Interviewer: The target is a DsbE family thiol:disulfide interchange protein from Rhizobium: MAGRRHPAVDLAPLAGLQAPSLNDQRLDGHIAVVNIFASWCVPCRLEHPALMELAKDPRIKLVGINYKDAPEKAAAFLQENGNPLAAIGIDTTGRSSIDWGVYGVPETFVIDRTGRIVLRHVGPIDEKSLTMDILPVLEENIAAE

The starting design is a 63-residue minibinder: SNEEIDKLETPEEVYKLFKEKEKELGVPGAINPHFTLEQAKKLTEEQKKIMKKMLKEFIEENQ

The two are predicted to dock like this:
């Protein structure tokens, strides 16, 4: 997956939130961070503060794929904890997440402006991985373009 | 029960029960290979309370 173009994306929006649906237009031309998550996922809840911090940076587009979840539970999770995601696509069957190579959550992908995956992070983002892995890749790609 | 969950003292105990219930209940999306014991050991008290809340909700919704 790393170094390859992201899979084609055209996912329905998560009802009950103001965030638009997730499609290729939300990713292409941006430094994008794609977070695959579920409301039933404990480590997804643990990483949520890190996602809220990432969302403060206007130079990146943080978006989500809701993996094998009930849409109303996903909406409640984001309403309760704050919504860091600029766009959200639902993947209730998990079929679209297979295209990303994802069989568990959370996973986070960093995508450059040409649509190439430049980082795949398996498991929750914590302070160490944010500082040592995620942010350096984001800064490098922001500066290069 | 909620009382049994509240009595759990260590992150390891909460994690173990969570994984046992994931397997026992067999619901789609409940089995998550990315939730590990090492993560559970690093939980703060606040995060442990969140995990206990999630476990209670998970069991309640799948009864």
């Amino acid at each position: 997956m790393a170094g390859r173009r992201h899979p084609a994306v055209d996912l329905a929006p998560l009802a009950g939130l103001q965030a638009p649906s997730l499609n290729d237009q939300r990713l292409d031309g941006h430094i994008a961070v794609v977070n695959i998550f579920a409301s039933w996922c404990v480590p997804c809840r643990l990483e949520h503060p890190a996602l809220m911090e990432l969302a403060k940076d206007p130079r990146i587009k943080l978006v989500g794929i809701n993996y094998k979840d009930a849409p109303e539970k996903a909406a409640a999770f984001l309403q309760e904890n704050g919504n860091p995601l600029a766009a959200i696509g639902i993947d209730t069957t998990g079929r679209s997440s297979i295209d990303w190579g994802v069989y568990g959550v959370p996973e986070t992908f960093v995508i450059d402006r040409t649509g190439r995956i430049v980082l795949r992070h398996v498991g929750p983002i914590d302070e160490k991985s944010l500082t040592m892995d995620i942010l350096p890749v984001l800064e490098e790609n922001i500066a290069a373009e | 029960s909620n009382e049994e969950i509240d009595k759990l003292e260590t992150p390891e105990e909460v994690y173990k029960l969570f994984k046992e219930k994931e397997k026992e209940l067999g619901v789609p999306g409940a089995i998550n290979p990315h939730f590990t014991l090492e993560q559970a050991k690093k939980l703060t008290e606040e995060q442990k309370k969140i995990m206990k809340k999630m476990l209670k909700e998970f069991i309640e919704e799948n009864q």

Where do they meet?

Designer: On a target surface running from Trp40 to Leu46 and across the loop around Gly104, with Lys73 and Glu80 nearby. The binder brings mainly a loop around its His34 and its fourth helix. Every structure and outcome here is computed, and none has experimental support.

Interviewer: Is E61W likely to harm binding?

Designer: Yes, it is likely harmful. The binder's loop residue Glu61 forms a salt bridge with target Lys73. Tryptophan removes that charge, and the mutant has no reliable placement to show anything gained in return. The starting design remains our template, the best so far.

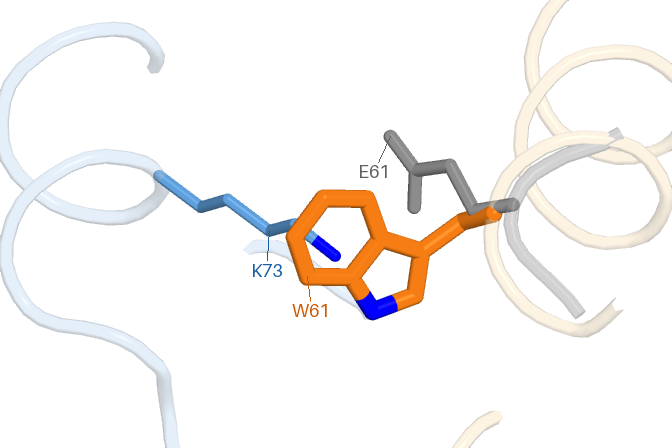
E61W near target Lys73, with the old side chain gray, the new one orange and target residues blue. Throughout, dashed lines are the polar contacts of just the one model drawn; the description keeps to bonds found in a majority of the models.

Interviewer: What does G29D do to the interaction?

Designer: It is predicted to loosen it. The binder's Gly29 only grazes target Trp40, and with aspartate the docking becomes uncertain. The loop may need glycine's flexibility or small size.

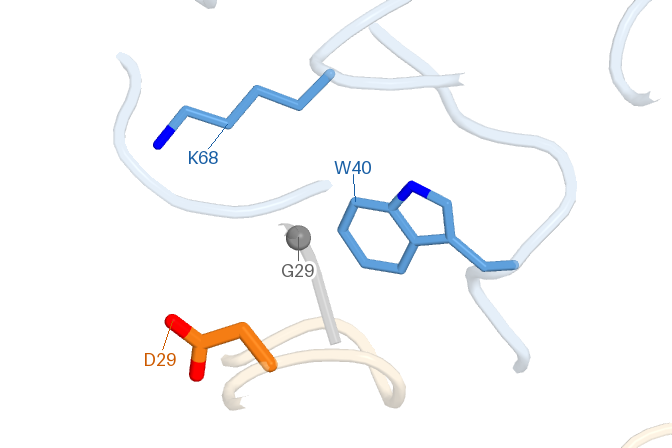
G29D with target Trp40 and Lys68.

Interviewer: Does G29F+Q39E sacrifice binding strength?

Designer: Yes, predicted strength falls. A ring replaces that same glycine, and a charge replaces Gln39, which rests against target Pro124 from the binder's third helix. No dependable structure emerges, and either replacement could be responsible.

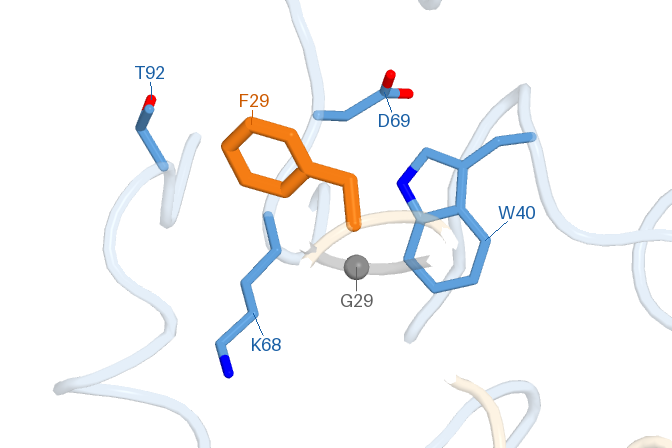
G29F with target Trp40, Lys68, Asp69 and Thr92.

Interviewer: Would Q47E+E61L be a step backward?

Designer: Yes, modelled binding worsens. The binder's Gln47, in the fourth helix, lies against target Leu46. This mutant puts a charge by that hydrophobic side chain and removes the one pairing with Lys73. Its placement is unresolved, and the two effects can't be separated.

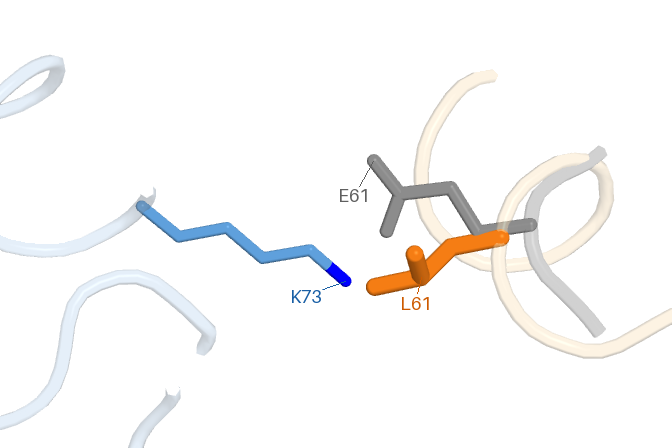
E61L near target Lys73.

Interviewer: H34F+E61D: keep or toss?

Designer: Toss; predicted binding declines. The binder's His34 hydrogen-bonds to the target's Gly104 backbone and Glu107 side chain, also touching Val105 and Val122. Phenylalanine can make neither bond, while aspartate shortens the reach toward Lys73. The new contacts are uncertain.

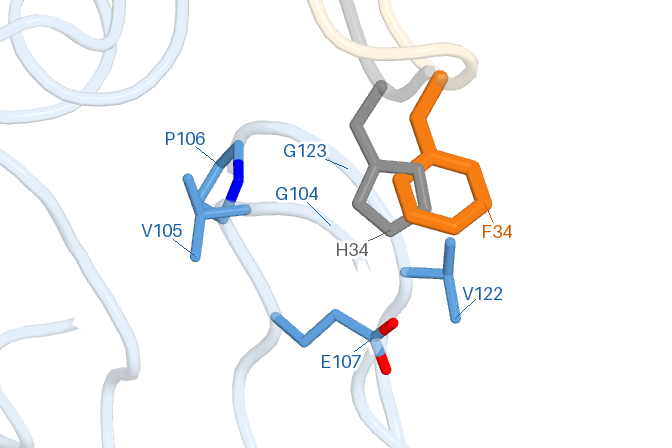
H34F with target Gly104, Val105, Glu107 and Val122.

Interviewer: What would you anticipate from Q47S?

Designer: A decline in computed binding, with no settled arrangement on the target. Serine is probably too short to cover target Leu46 as glutamine does. Even a polar side chain can supply useful packing through its carbon stem.

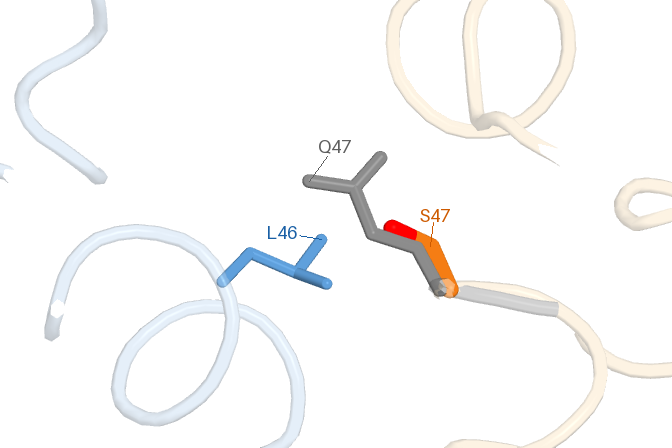
Q47S beside target Leu46.

Interviewer: Is K53Q+M54I likely to be harmful?

Designer: No, likely neutral, and the template stays. Both sit in the binder's fourth helix. Gln53 gives up lysine's salt bridge with target Glu80. Met54 touches target Trp40, Cys41, Val42 and Arg45, whereas isoleucine reaches only Trp40 and Arg45. The lost contacts seem dispensable here, unless the replacements offset each other.

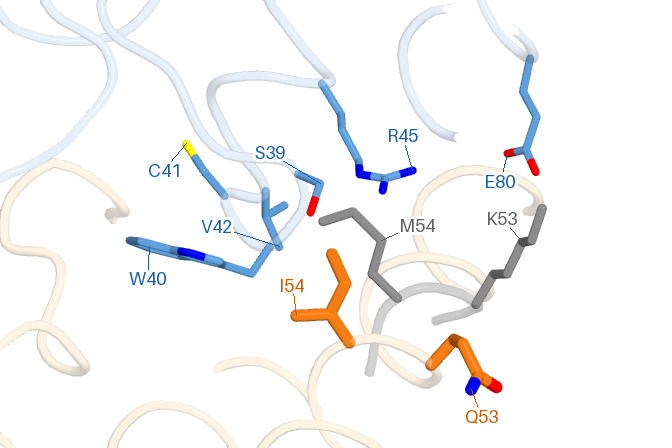
K53Q+M54I with target Trp40, Cys41, Val42, Arg45 and Glu80.

Interviewer: What does H34F do by itself?

Designer: It loosens the modelled interaction, leaving no trustworthy binding position. This isolates the histidine: an aromatic ring alone isn't enough, most likely because target Gly104 and Glu107 need a hydrogen-bonding partner.

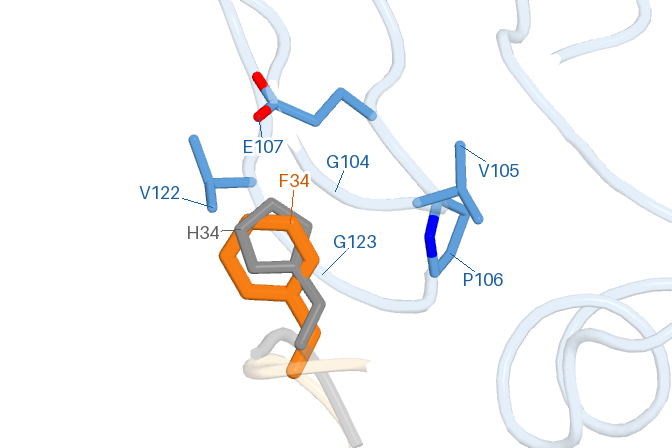
H34F among target Gly104, Val105, Pro106 and Glu107.

Interviewer: Does F18L+A30F sacrifice strength?

Designer: No, predicted strength improves, and this becomes the template. Leu18, in the binder's second helix, retains phenylalanine's contact with target Val42. In the loop, Ala30 hardly reaches target Trp40, but Phe30 meets Trp40, Tyr67 and Lys68. Elsewhere, binder Glu22 gains contact with Trp40, Ile50 with Leu46, and Glu57 forms a salt bridge with Arg45. Broader coverage plausibly helps, though the credit belongs to the pair.

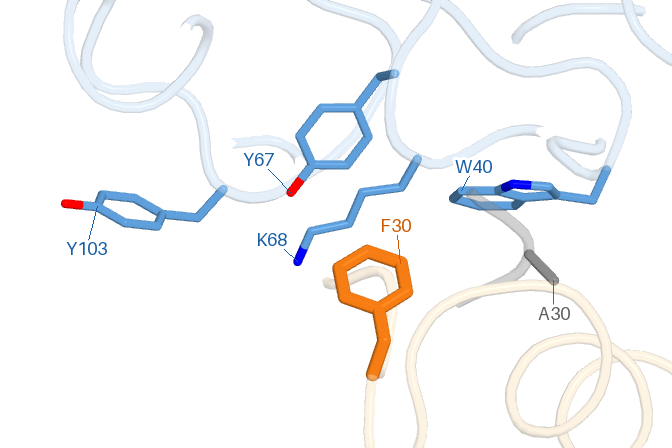
A30F with target Trp40, Tyr67, Lys68 and Tyr103.

Interviewer: Would Q47A+E61D be a step backward?

Designer: Yes, a large one in the predictions, with no credible docking. Alanine removes most of the side chain covering target Leu46, echoing the serine mutant. Glu61 only brushes target Lys73 in this template, but shortening it could still contribute.

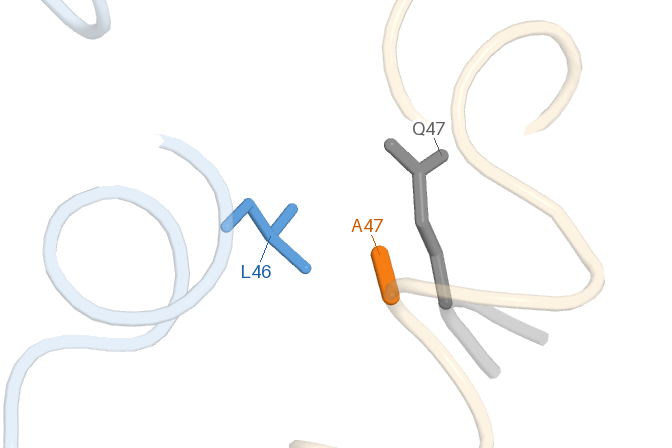
Q47A beside target Leu46.

Interviewer: I31Q: keep or toss?

Designer: Keep; computed binding improves, giving a new template. Neither side chain at this loop position has a lasting target contact, so the effect looks indirect. Binder Val27 and Pro28 gain contact with target Trp40 as Glu22 and Phe30 lose it. Val27 leaves target Lys68, and His34 picks up Pro106. The loop may settle differently, though the contacts don't say why.

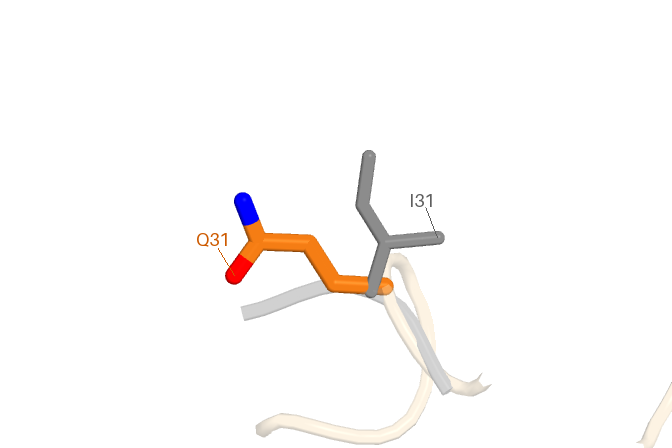
I31Q, with no target residue close enough to draw.

Interviewer: What would you anticipate from F35D+M54A?

Designer: A steep decline in predicted binding. The binder's loop residue Phe35 covers target Val42 and Pro43; aspartate keeps only Pro43 and brings charge to a nonpolar patch. Ala54 retains only target Arg45. Binder Leu18 and Phe58 gain contact with Val42, apparently without compensating, and Val27 leaves Trp40.

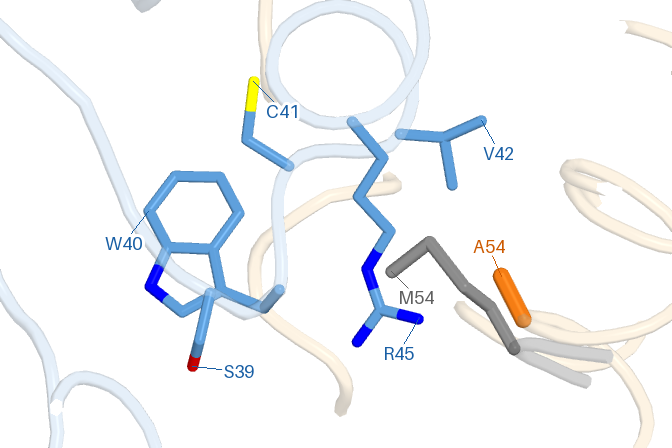
M54A with target Trp40, Cys41, Val42 and Arg45.

Interviewer: Is F35I+K53I likely to be harmful?

Designer: Yes, likely very harmful, and its placement is unclear. Isoleucine at 35 is hydrophobic but lacks the flat ring lying over target Val42 and Pro43. At 53 it removes the bridge to Glu80. Since K53Q+M54I tolerates losing that bridge, I suspect position 35, without proof.

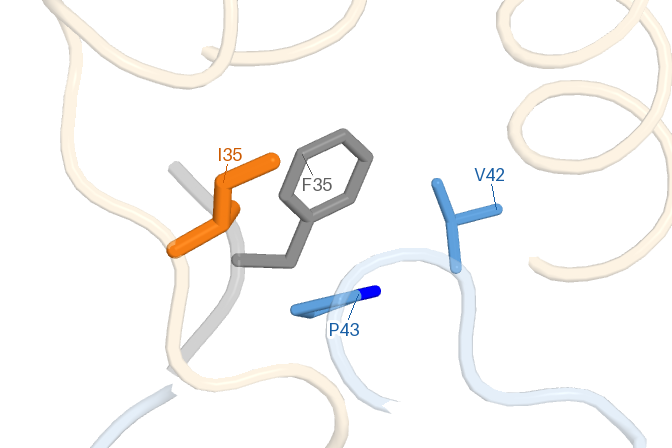
F35I beside target Val42 and Pro43.

Interviewer: What does M54A+E61W do to the interaction?

Designer: It is predicted to tighten it, and becomes the template. Ala54 again touches only target Arg45, while Trp61 trades the salt bridge for packing against target Ser39, Trp40 and Lys73. Binder Leu18 gains Val42 and His34 gains Gly123, though Asn32 loses its packing with Trp40 and Val105.

Interviewer: Yet E61W alone hurts the starting design.

Designer: In the predictions, yes, so context matters. The smaller residue 54 or the remodelled loop may let tryptophan fit. This also casts suspicion on the aspartate in F35D+M54A.

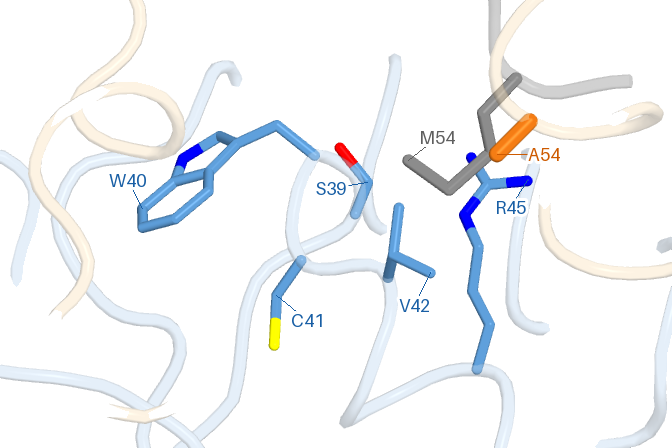
M54A with target Ser39, Trp40, Val42 and Arg45.

Interviewer: Does V27L+A54L sacrifice strength?

Designer: No, expected strength improves, and both go into the template. Leu27 keeps valine's contact with target Trp40 from the loop. Leu54 reaches Trp40 and Val42 as well as Arg45, plausibly filling space that alanine leaves open. Binder Trp61 loses Ser39 but gains a backbone hydrogen bond with Lys73. Neither replacement is isolated.

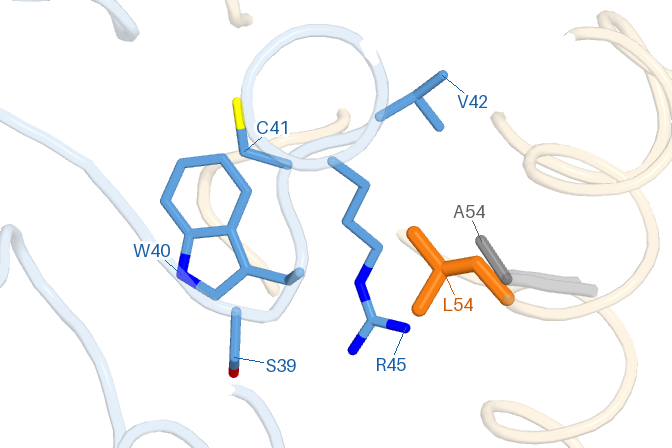
A54L with target Trp40, Val42 and Arg45.

Interviewer: Would P28R+W61F be a step backward?

Designer: Yes, modelled binding worsens sharply. Binder Pro28 nestles against target Trp40 and Lys68, whereas arginine only skims Lys68, a like charge. Phe61 loses Trp40 and the hydrogen bond, scarcely reaching Lys73. Binder Leu18, Leu27 and Ile50 also lose contacts. New ones, from Phe30 and Asn32 to Trp40 and from Gln39 to Pro124, don't seem to make up for that.

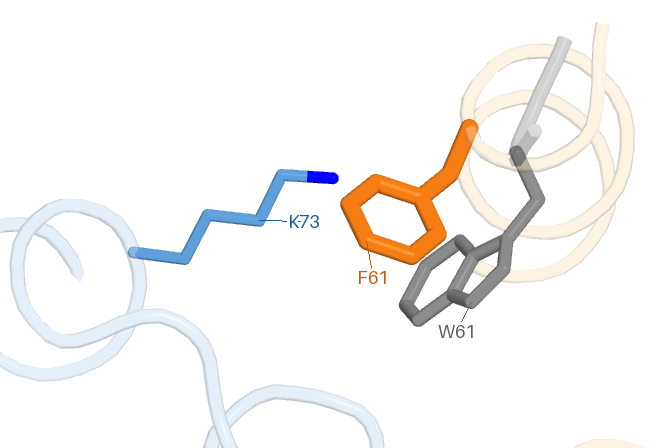
W61F near target Lys73.

Interviewer: F35Y+K53L: keep or toss?

Designer: Toss; predicted binding is far worse. Tyr35 still covers target Val42 and Pro43. Leu53 has no steady contact, shedding both the Glu80 bridge and a possible repulsion from target Arg45. Trp61's hydrogen bond to Lys73 also goes. These changes don't readily explain so large a drop.

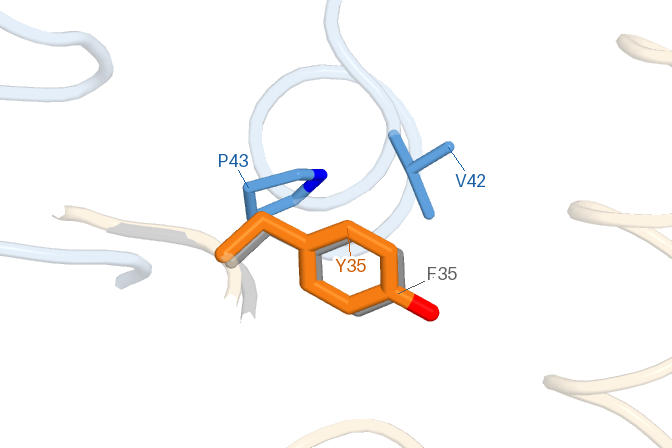
F35Y beside target Val42 and Pro43.

Interviewer: Which design comes out best overall?

Designer: The template carrying F18L+V27L+A30F+I31Q+M54L+E61W. It has a confidently modelled interface and is predicted to bind far better than the start: SNEEIDKLETPEEVYKLLKEKEKELGLPGFQNPHFTLEQAKKLTEEQKKIMKKLLKEFIEWNQ

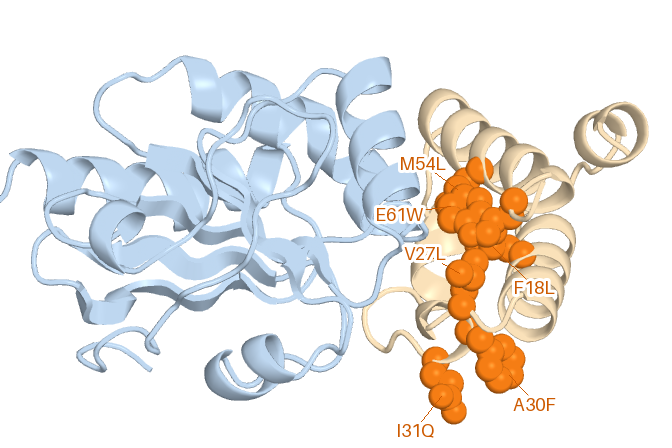
The final complex, with the target pale blue, the binder pale orange and side chains that differ from the start as orange spheres.

Interviewer: So what does this target want from a binder?

Designer: The predictions favor hydrogen bonding at one end and broad hydrophobic cover at the other. Binder His34 bonds to target Gly104 and Glu107, beside Asn32's bond to the Val105 backbone. Target Trp40 is surrounded by binder Leu27, Pro28, Leu54, Phe58 and Trp61, although tryptophan at 61 helps only in company with other changes. Target Val42 takes nonpolar partners at binder positions 18, 35, 51 and 54, and target Leu46 is covered by Leu43, Ile50 and the long, neutral Gln47. Binder Glu57 and Lys53 pair with target Arg45 and Glu80.

The predictions also favor glycine at binder position 29 and glutamine over isoleucine at 31. They argue against removing His34's hydrogen bonds or shortening Gln47. Replacing Phe35, putting a hydrophobic residue at 53, and disturbing Pro28 and Trp61 all look risky too, though that evidence comes only from paired replacements.